Student: What chemical problem does this site pose?

Tutor: The target, a KTSC domain-containing protein from Halobacteria, offers a largely polar helix and neighbouring loops. An antibody must replace the water around their amides, hydroxyls and charges with suitable partners. Every structure and outcome here is computed, not measured.

Student: The target sequence is: MNREPVSSSNLSSVGYDQSNQILEIEFHGGRVYQYFDVPSRVHQALMNASSHGKYFHRNIKDNYNYNQIR

The starting Fv is: VH: EVQLVESGGGLVQPGGSLRLSCEASEIGFRFKTLNWVRQAPGKGLEWVSIILYDGDTDYADSVKGRFTISRDNSKNTMYLQMNSLRAEDTAVYYCARLDGYFAKIFWGQGTLVTVSS VL: QSVLTQPPSVSAAPGQKVTISCSGSSSNIDDAVISWYQQLPGTAPKLLIYDTSKRPSGIPDRFSGSKSGTSATLGITGLQTGDEADYYCGTIDLKTGLIVFGGGTKLTVL

Co-folded model of the target and the binder:
């Protein structure tokens, strides 16, 4: 999955698979997680947030099933 | 500059229908969120409808049940089907594309819809 | 009833500085990035500022954007008569995912 770099203290890059609704996040330090069943509105909101890390913590971290893939 | 071209506006009687089109000139259309935004004469911008890149849609309360947004990614085109038109729908209708996610919206030139008896 | 509040008008002389405010909420200003649009008479809106403070190519640095809390500000220095236009703030409300606009501010250059 292609990811775009983001300017964030916690997140390094963000990718989204719109066909499968998978949000993929690389954190600083190199760990990568996939979050499942994430609607495009949530991905859009994350990418339009002034703080990606704050939005992720409040709205994504505990609201979607996930798997660490690296 | 991104090129967005609206068409399909015109004069129509109350209760009539029109279909607006917005054609984009660039690759990557399927990844963009698209909106219709209208501006009545002498008034401000009013959001009308959205279609996101996963096909999710929404509408302003004033147009729900009457207007339908759609997109054809193979033609780089967004549509607005407008039914049961009313005088208060008179406006210039703009295609507005969210690009780059940073509240970065690009606009077409608009197409005028006049609803008058 | 715009979701975001802007003054209806501002004015200043050529060469002067003006600021235009845009007030909203946590979900549509404080937590979100802001854009600004210039609408010259008889034309479509044009992107002026994105990502709260960034200028697209071709926009001079006398246009600036910032925010503090639930208020965003467009700054224009070195005013020219060609700056006479309507200015709109815009954002994506993070709760709804929908575009919201201010009511617009008419800038008159006297």
């Amino acid at each position: 999955m292609n990811r775009e770099p983001v300017s964030s203290s916690n997140l390094s890059s963000v990718g989204y698979d719109q066909s499968n609704q998978i949000l993929e996040i690389e954190f600083h330090g190199g760990r990568v997680y996939q979050y499942f069943d994430v609607p495009s509105r949530v991905h859009q909101a994350l990418m339009n947030a002034s703080s990606h890390g704050k939005y992720f913590h409040r709205n994504i971290k505990d609201n979607y099933n996930y798997n660490q893939i690296r | 500059e991104v090129q967005l071209v609206e068409s399909g506006g015109g004069l129509v009687q109350p209760g009539g229908s029109l279909r607006l089109s917005c054609e984009a000139s660039e690759i990557g259309f399927r990844f963009k969120t698209l909106n219709w935004v209208r501006q009545a004469p002498g008034k401000g911008l009013e959001w009308v409808s959205i279609i996101l890149y996963d096909g999710d849609t929404d509408y302003a309360d004033s147009v729900k049940g009457r207007f339908t947004i759609s997109r054809d990614n193979s033609k780089n085109t967004m549509y607005l089907q407008m039914n049961s038109l009313r005088a208060e729908d008179t406006a210039v209708y703009y295609c507005a594309r969210l690009d780059g996610y940073f509240a970065k919206i690009f606009w077409g030139q608009g197409t005028l819809v006049t609803v008058s008896s | 009833q715009s979701v975001l509040t802007q003054p209806p008008s501002v004015s200043a002389a050529p060469g002067q500085k003006v600021t235009i405010s845009c007030s909203g909420s946590s979900s549509n200003i404080d937590d979100a990035v802001i854009s600004w649009y210039q609408q010259l008479p008889g034309t479509a809106p044009k992107l002026l500022i994105y990502d709260t403070s960034k200028r697209p190519s071709g926009i001079p640095d006398r246009f600036s954007g910032s925010k503090s809390g639930t208020s965003a500000t467009l700054g224009i220095t070195g005013l020219q008569t060609g700056d006479e236009a309507d200015y709109y703030c815009g954002t994506i409300d993070l709760k709804t995912g929908l575009i919201v606009f201010g009511g617009g501010t008419k800038l008159t250059v006297l």

Numbering runs sequentially along each chain, and residues without VH or VL are the target's. How does VH F31Y/D54T fare?

Tutor: It ranks far worse, with no reliable pose. VH F31 lay against Q18, while VH D54 hydrogen-bonded to Q21 and S40. Threonine may not sustain that network, but the paired swaps share the blame.

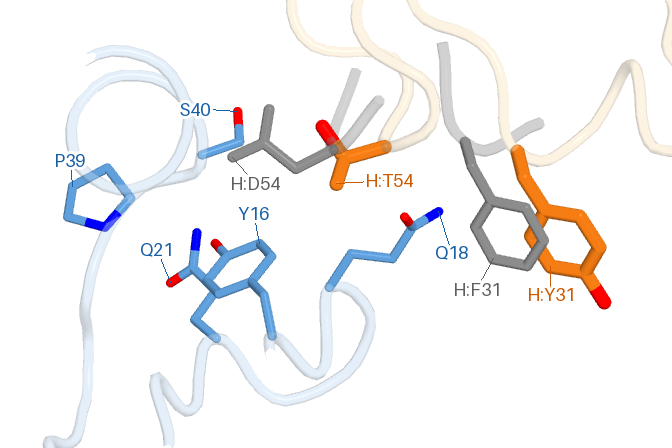
VH F31Y/D54T overlaid on the earlier pose near Q18, Q21 and S40, with old side chains gray, new ones orange and target residues blue. Each close-up shows one of several predicted models, with close polar atoms joined by dashes; the discussion ignores those that don't recur across predictions.

Student: And VH L98E?

Tutor: Far worse too. This CDR-H3 leucine rested against Q44, and the candidate has no trustworthy placement. Burying a carboxylate there is probably costly.

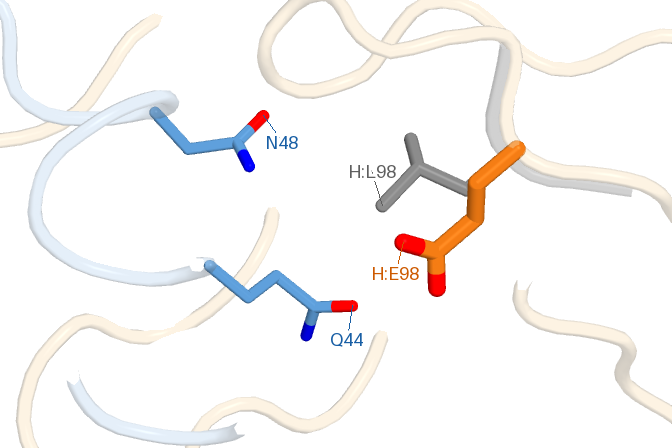
VH L98E overlaid on the earlier pose beside Q44 and N48.

Student: What about VL G97N?

Tutor: It ranks worse, and its pose is uncertain. The glycine's backbone hydrogen-bonded to Q44, so a side chain may crowd that close approach or disturb the CDR-L3 turn.

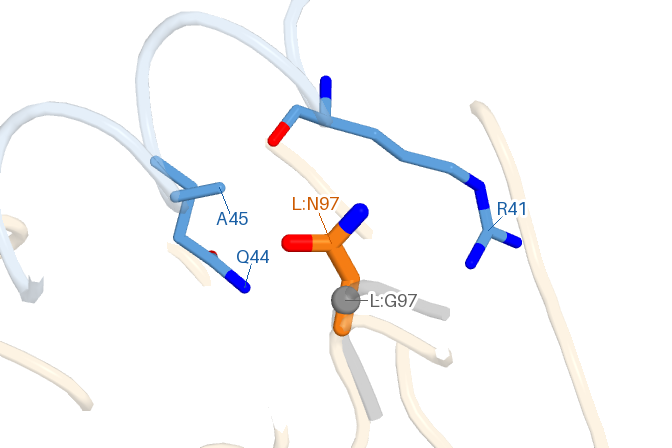
VL G97N near R41, Q44 and A45.

Student: How about VL L94R/L98S?

Tutor: That ranks far worse, without a dependable pose. VL L94 covered A45, A49 and Y55, while VL L98 only grazed R41. Arginine seems ill suited to that nonpolar patch, though neither swap is isolated.

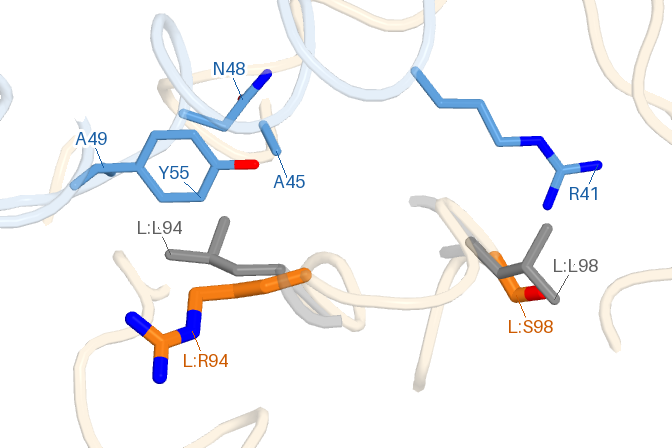
VL L94R/L98S overlaid on the earlier pose near R41, A45, A49 and Y55.

Student: What happens with VH I50L/VL I92V?

Tutor: The candidate ranks worse. VH position 50 trades a faint touch on Q44 for one on R41, and the smaller VL V92 still meets N48. These contacts don't explain the drop.

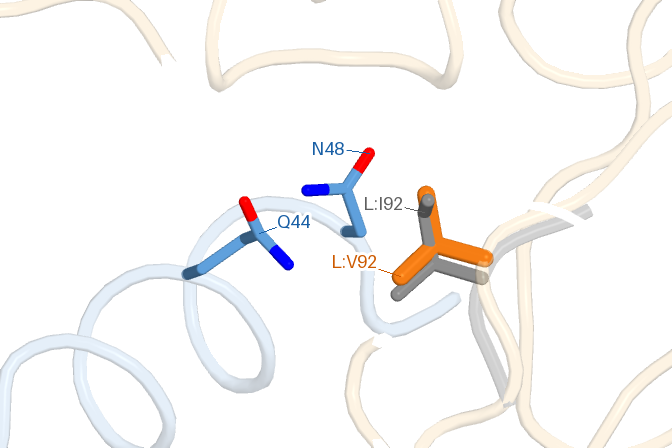
VL I92V beside Q44 and N48.

Student: And VH A103Y?

Tutor: It comes out worse. Alanine's backbone hydrogen bond to N48 gives way to tyrosine packing there, and VH Y53 loses its bond to the Q44 backbone. The bulky ring may shift the fit.

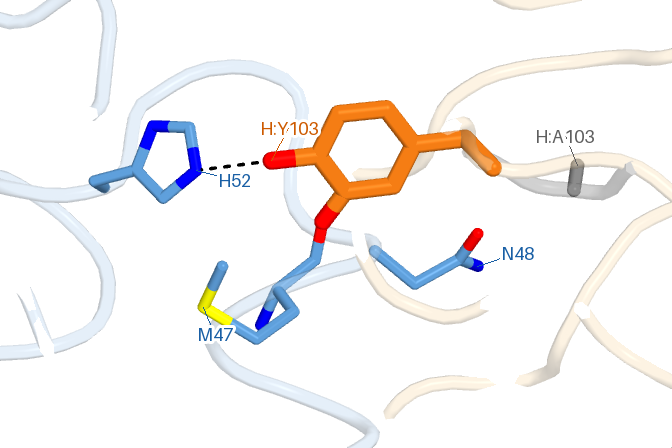
VH A103Y near M47, N48 and H52.

Student: What does VH D54N do?

Tutor: It ranks far worse, leaving no credible pose. Asparagine is about aspartate's size, but drops the charge and replaces an acceptor oxygen with a donor group. The bonds to Q21 and S40 probably need the carboxylate, which would also fit the threonine result.

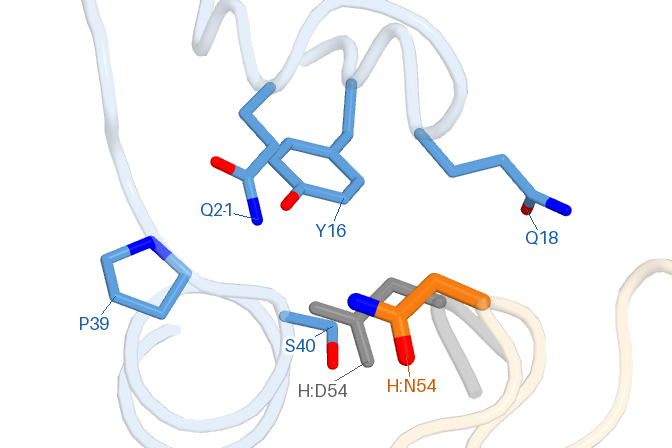
VH D54N overlaid on the earlier pose near Q21 and S40.

Student: How does VH F102L compare?

Tutor: About level, so it isn't kept. Phenylalanine only brushed M47 and N48, and the leucine hydrogen-bonds to N48 through its backbone. The ring appears to contribute little.

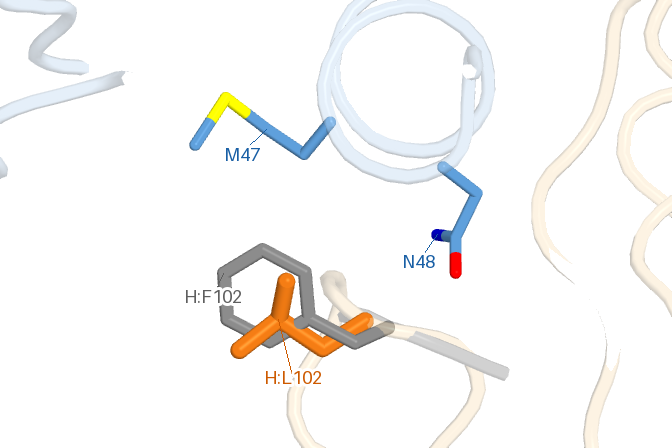
VH F102L beside M47 and N48.

Student: And VL D31G?

Tutor: The ranking is essentially unchanged, and the start remains the running best. Salt bridges to K54 and R58 vanish, as does VH L52's contact with Q44, but the backbone bonds to S50 survive. Perhaps water already satisfies those charges nearly as well.

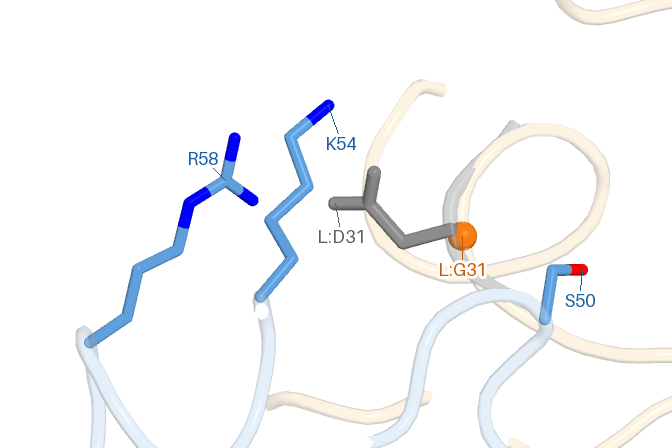
VL D31G near S50, K54 and R58.

Student: What about VH F31Y/D56Q?

Tutor: This pair ranks far worse and cannot be placed reliably. Glutamine cannot reproduce VH D56's salt bridge with R41, but tyrosine also replaces the phenylalanine against Q18, so either could be responsible.

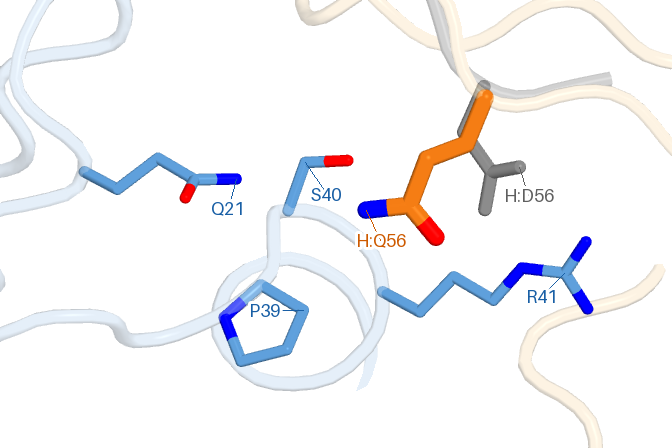
VH D56Q near S40 and R41.

Student: How does VH G100P/A103K do?

Tutor: It ranks better and becomes the running best. Proline lightly touches M47 and N48, where glycine had no stable contact. Lysine replaces alanine's backbone bond to N48 with packing there and a bond to the A49 backbone. VL V33 loses N48, and VL K67 its bond to S50. Proline may stiffen CDR-H3, and lysine offers flexible reach that tyrosine lacks, but their effects are inseparable.

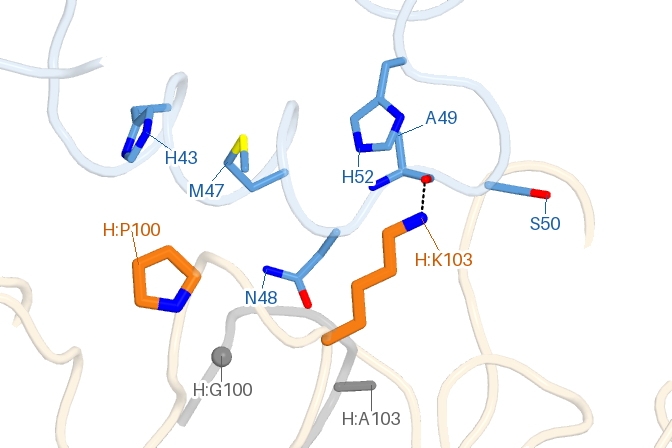
VH G100P/A103K near M47, N48 and A49.

Student: On that background, what about VH L52F?

Tutor: Better, and it is carried forward. Phenylalanine covers S40, R41 and Q44 as leucine did, while VH Y53 gains packing against H43 and VH D54 a backbone bond to S40. The broader, flatter side chain plausibly seats CDR-H2 more snugly.

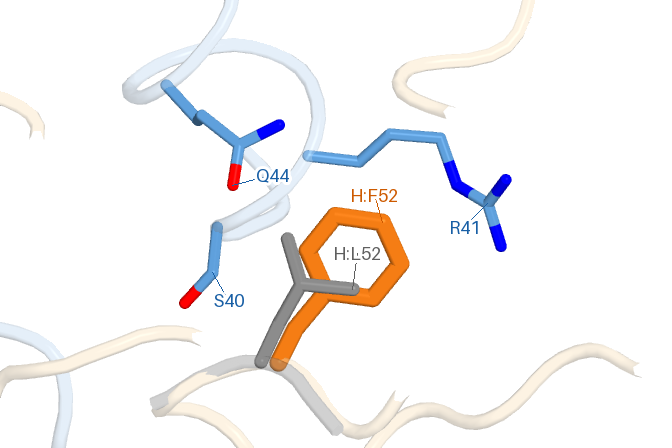
VH L52F against S40, R41 and Q44.

Student: And VH D56L/K103S?

Tutor: It ranks far worse than the running best. Leucine makes no lasting contact, and both VH D56's and VH D58's salt bridges to R41 disappear, along with VH F52's packing on S40. Serine bonds to N48 and the M47 backbone in place of lysine's contacts with N48 and A49. New contacts elsewhere, including VH P100 with H43, don't compensate. I suspect the lost charge pairing, though serine may contribute.

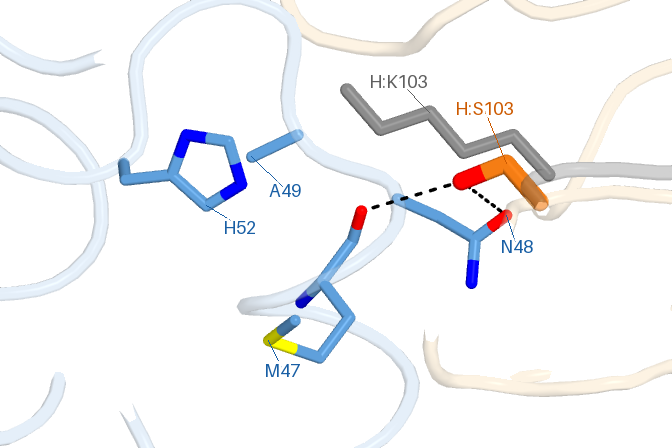
VH K103S near M47, N48 and A49.

Student: How about VH F52V/L98F?

Tutor: That ranks worse. Valine keeps Q44 but loses S40 and R41, while VH F98 meets N48 instead of Q44. VH Y53 gains packing against Q44, yet it, VH R30 and VH F31 all lose contacts with Q18. Redistributing bulk may tilt the antibody, with neither swap singled out.

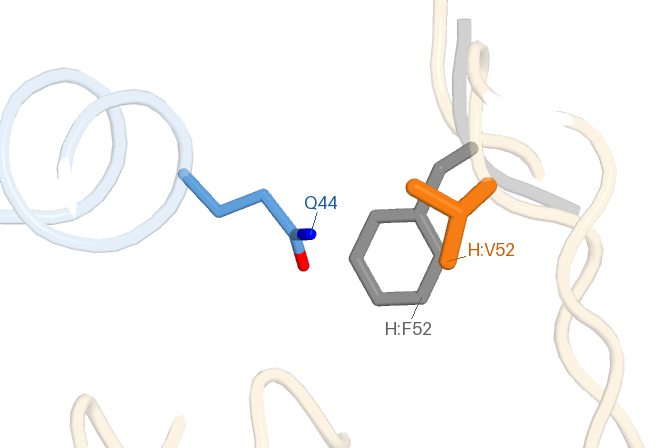
VH F52V beside Q44, with the old binder overlaid on the new pose.

Student: What does VL I92L do?

Tutor: It ranks about the same and isn't adopted. Leucine presses against Q44 and N48, which isoleucine now only skimmed, but VL G97 loses its backbone bond to Q44. Gain and loss may cancel.

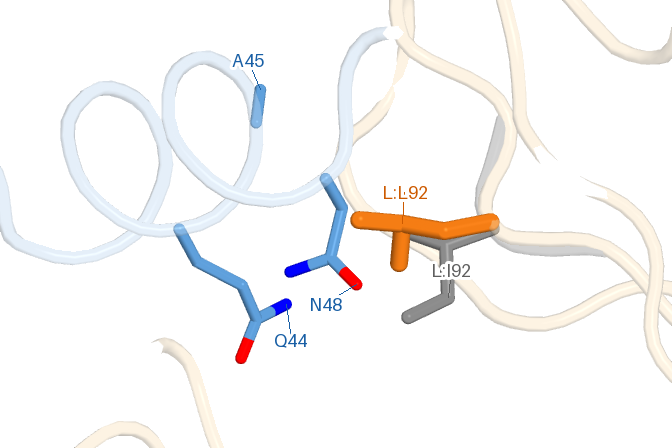
VL I92L near Q44, A45 and N48.

Student: And VH F102G?

Tutor: It ranks better, becoming the running best. Neither residue holds a steady contact with the target, so direct contacts offer no explanation. Glycine might let CDR-H3 bend in a way that phenylalanine and leucine disfavor.

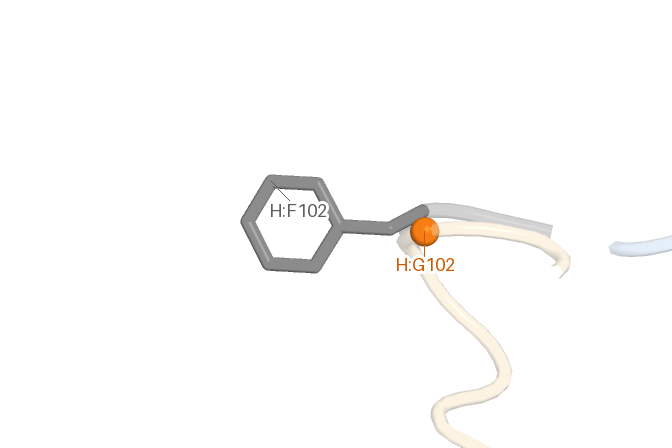
VH F102G, with no target residue close enough to be drawn.

Student: Which design is best overall?

Tutor: The one carrying VH L52F/G100P/F102G/A103K. It ranks far better than the start, with a confident predicted interface. Its sequence is: VH: EVQLVESGGGLVQPGGSLRLSCEASEIGFRFKTLNWVRQAPGKGLEWVSIIFYDGDTDYADSVKGRFTISRDNSKNTMYLQMNSLRAEDTAVYYCARLDPYGKKIFWGQGTLVTVSS VL: QSVLTQPPSVSAAPGQKVTISCSGSSSNIDDAVISWYQQLPGTAPKLLIYDTSKRPSGIPDRFSGSKSGTSATLGITGLQTGDEADYYCGTIDLKTGLIVFGGGTKLTVL

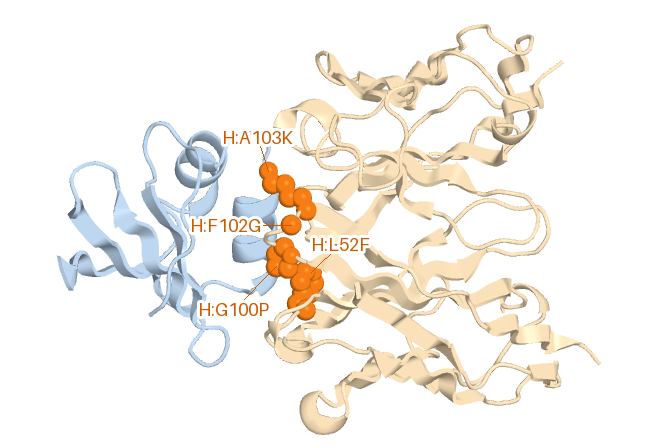
The final complex, with the target pale blue, the binder pale orange and side chains differing from the start as orange spheres.

Student: So what does this target want from a binder?

Tutor: The predictions favor a close fit along the helix from S40 to N48. CDR-H2 carries much of it, with an aromatic ring at VH 52, VH Y53 spanning Y16, Q18, S40 and H43, and a carboxylate at VH 54 for Q21 and S40. VH D56 and VH D58 pair with R41, although neither is changed alone.

They also favor leucine at VH 98 and glycine at VL 97 beside Q44, and probably a nonpolar VL 94 over A45, A49 and Y55. In CDR-H3, proline at VH 100 with lysine at VH 103 does well, as does glycine at VH 102. The salt bridges from VL D31 look optional.

Avoid neutralizing VH D54, putting an acid at VH 98, or placing asparagine at VL 97 or tyrosine at VH 103, and be wary of removing the acids facing R41.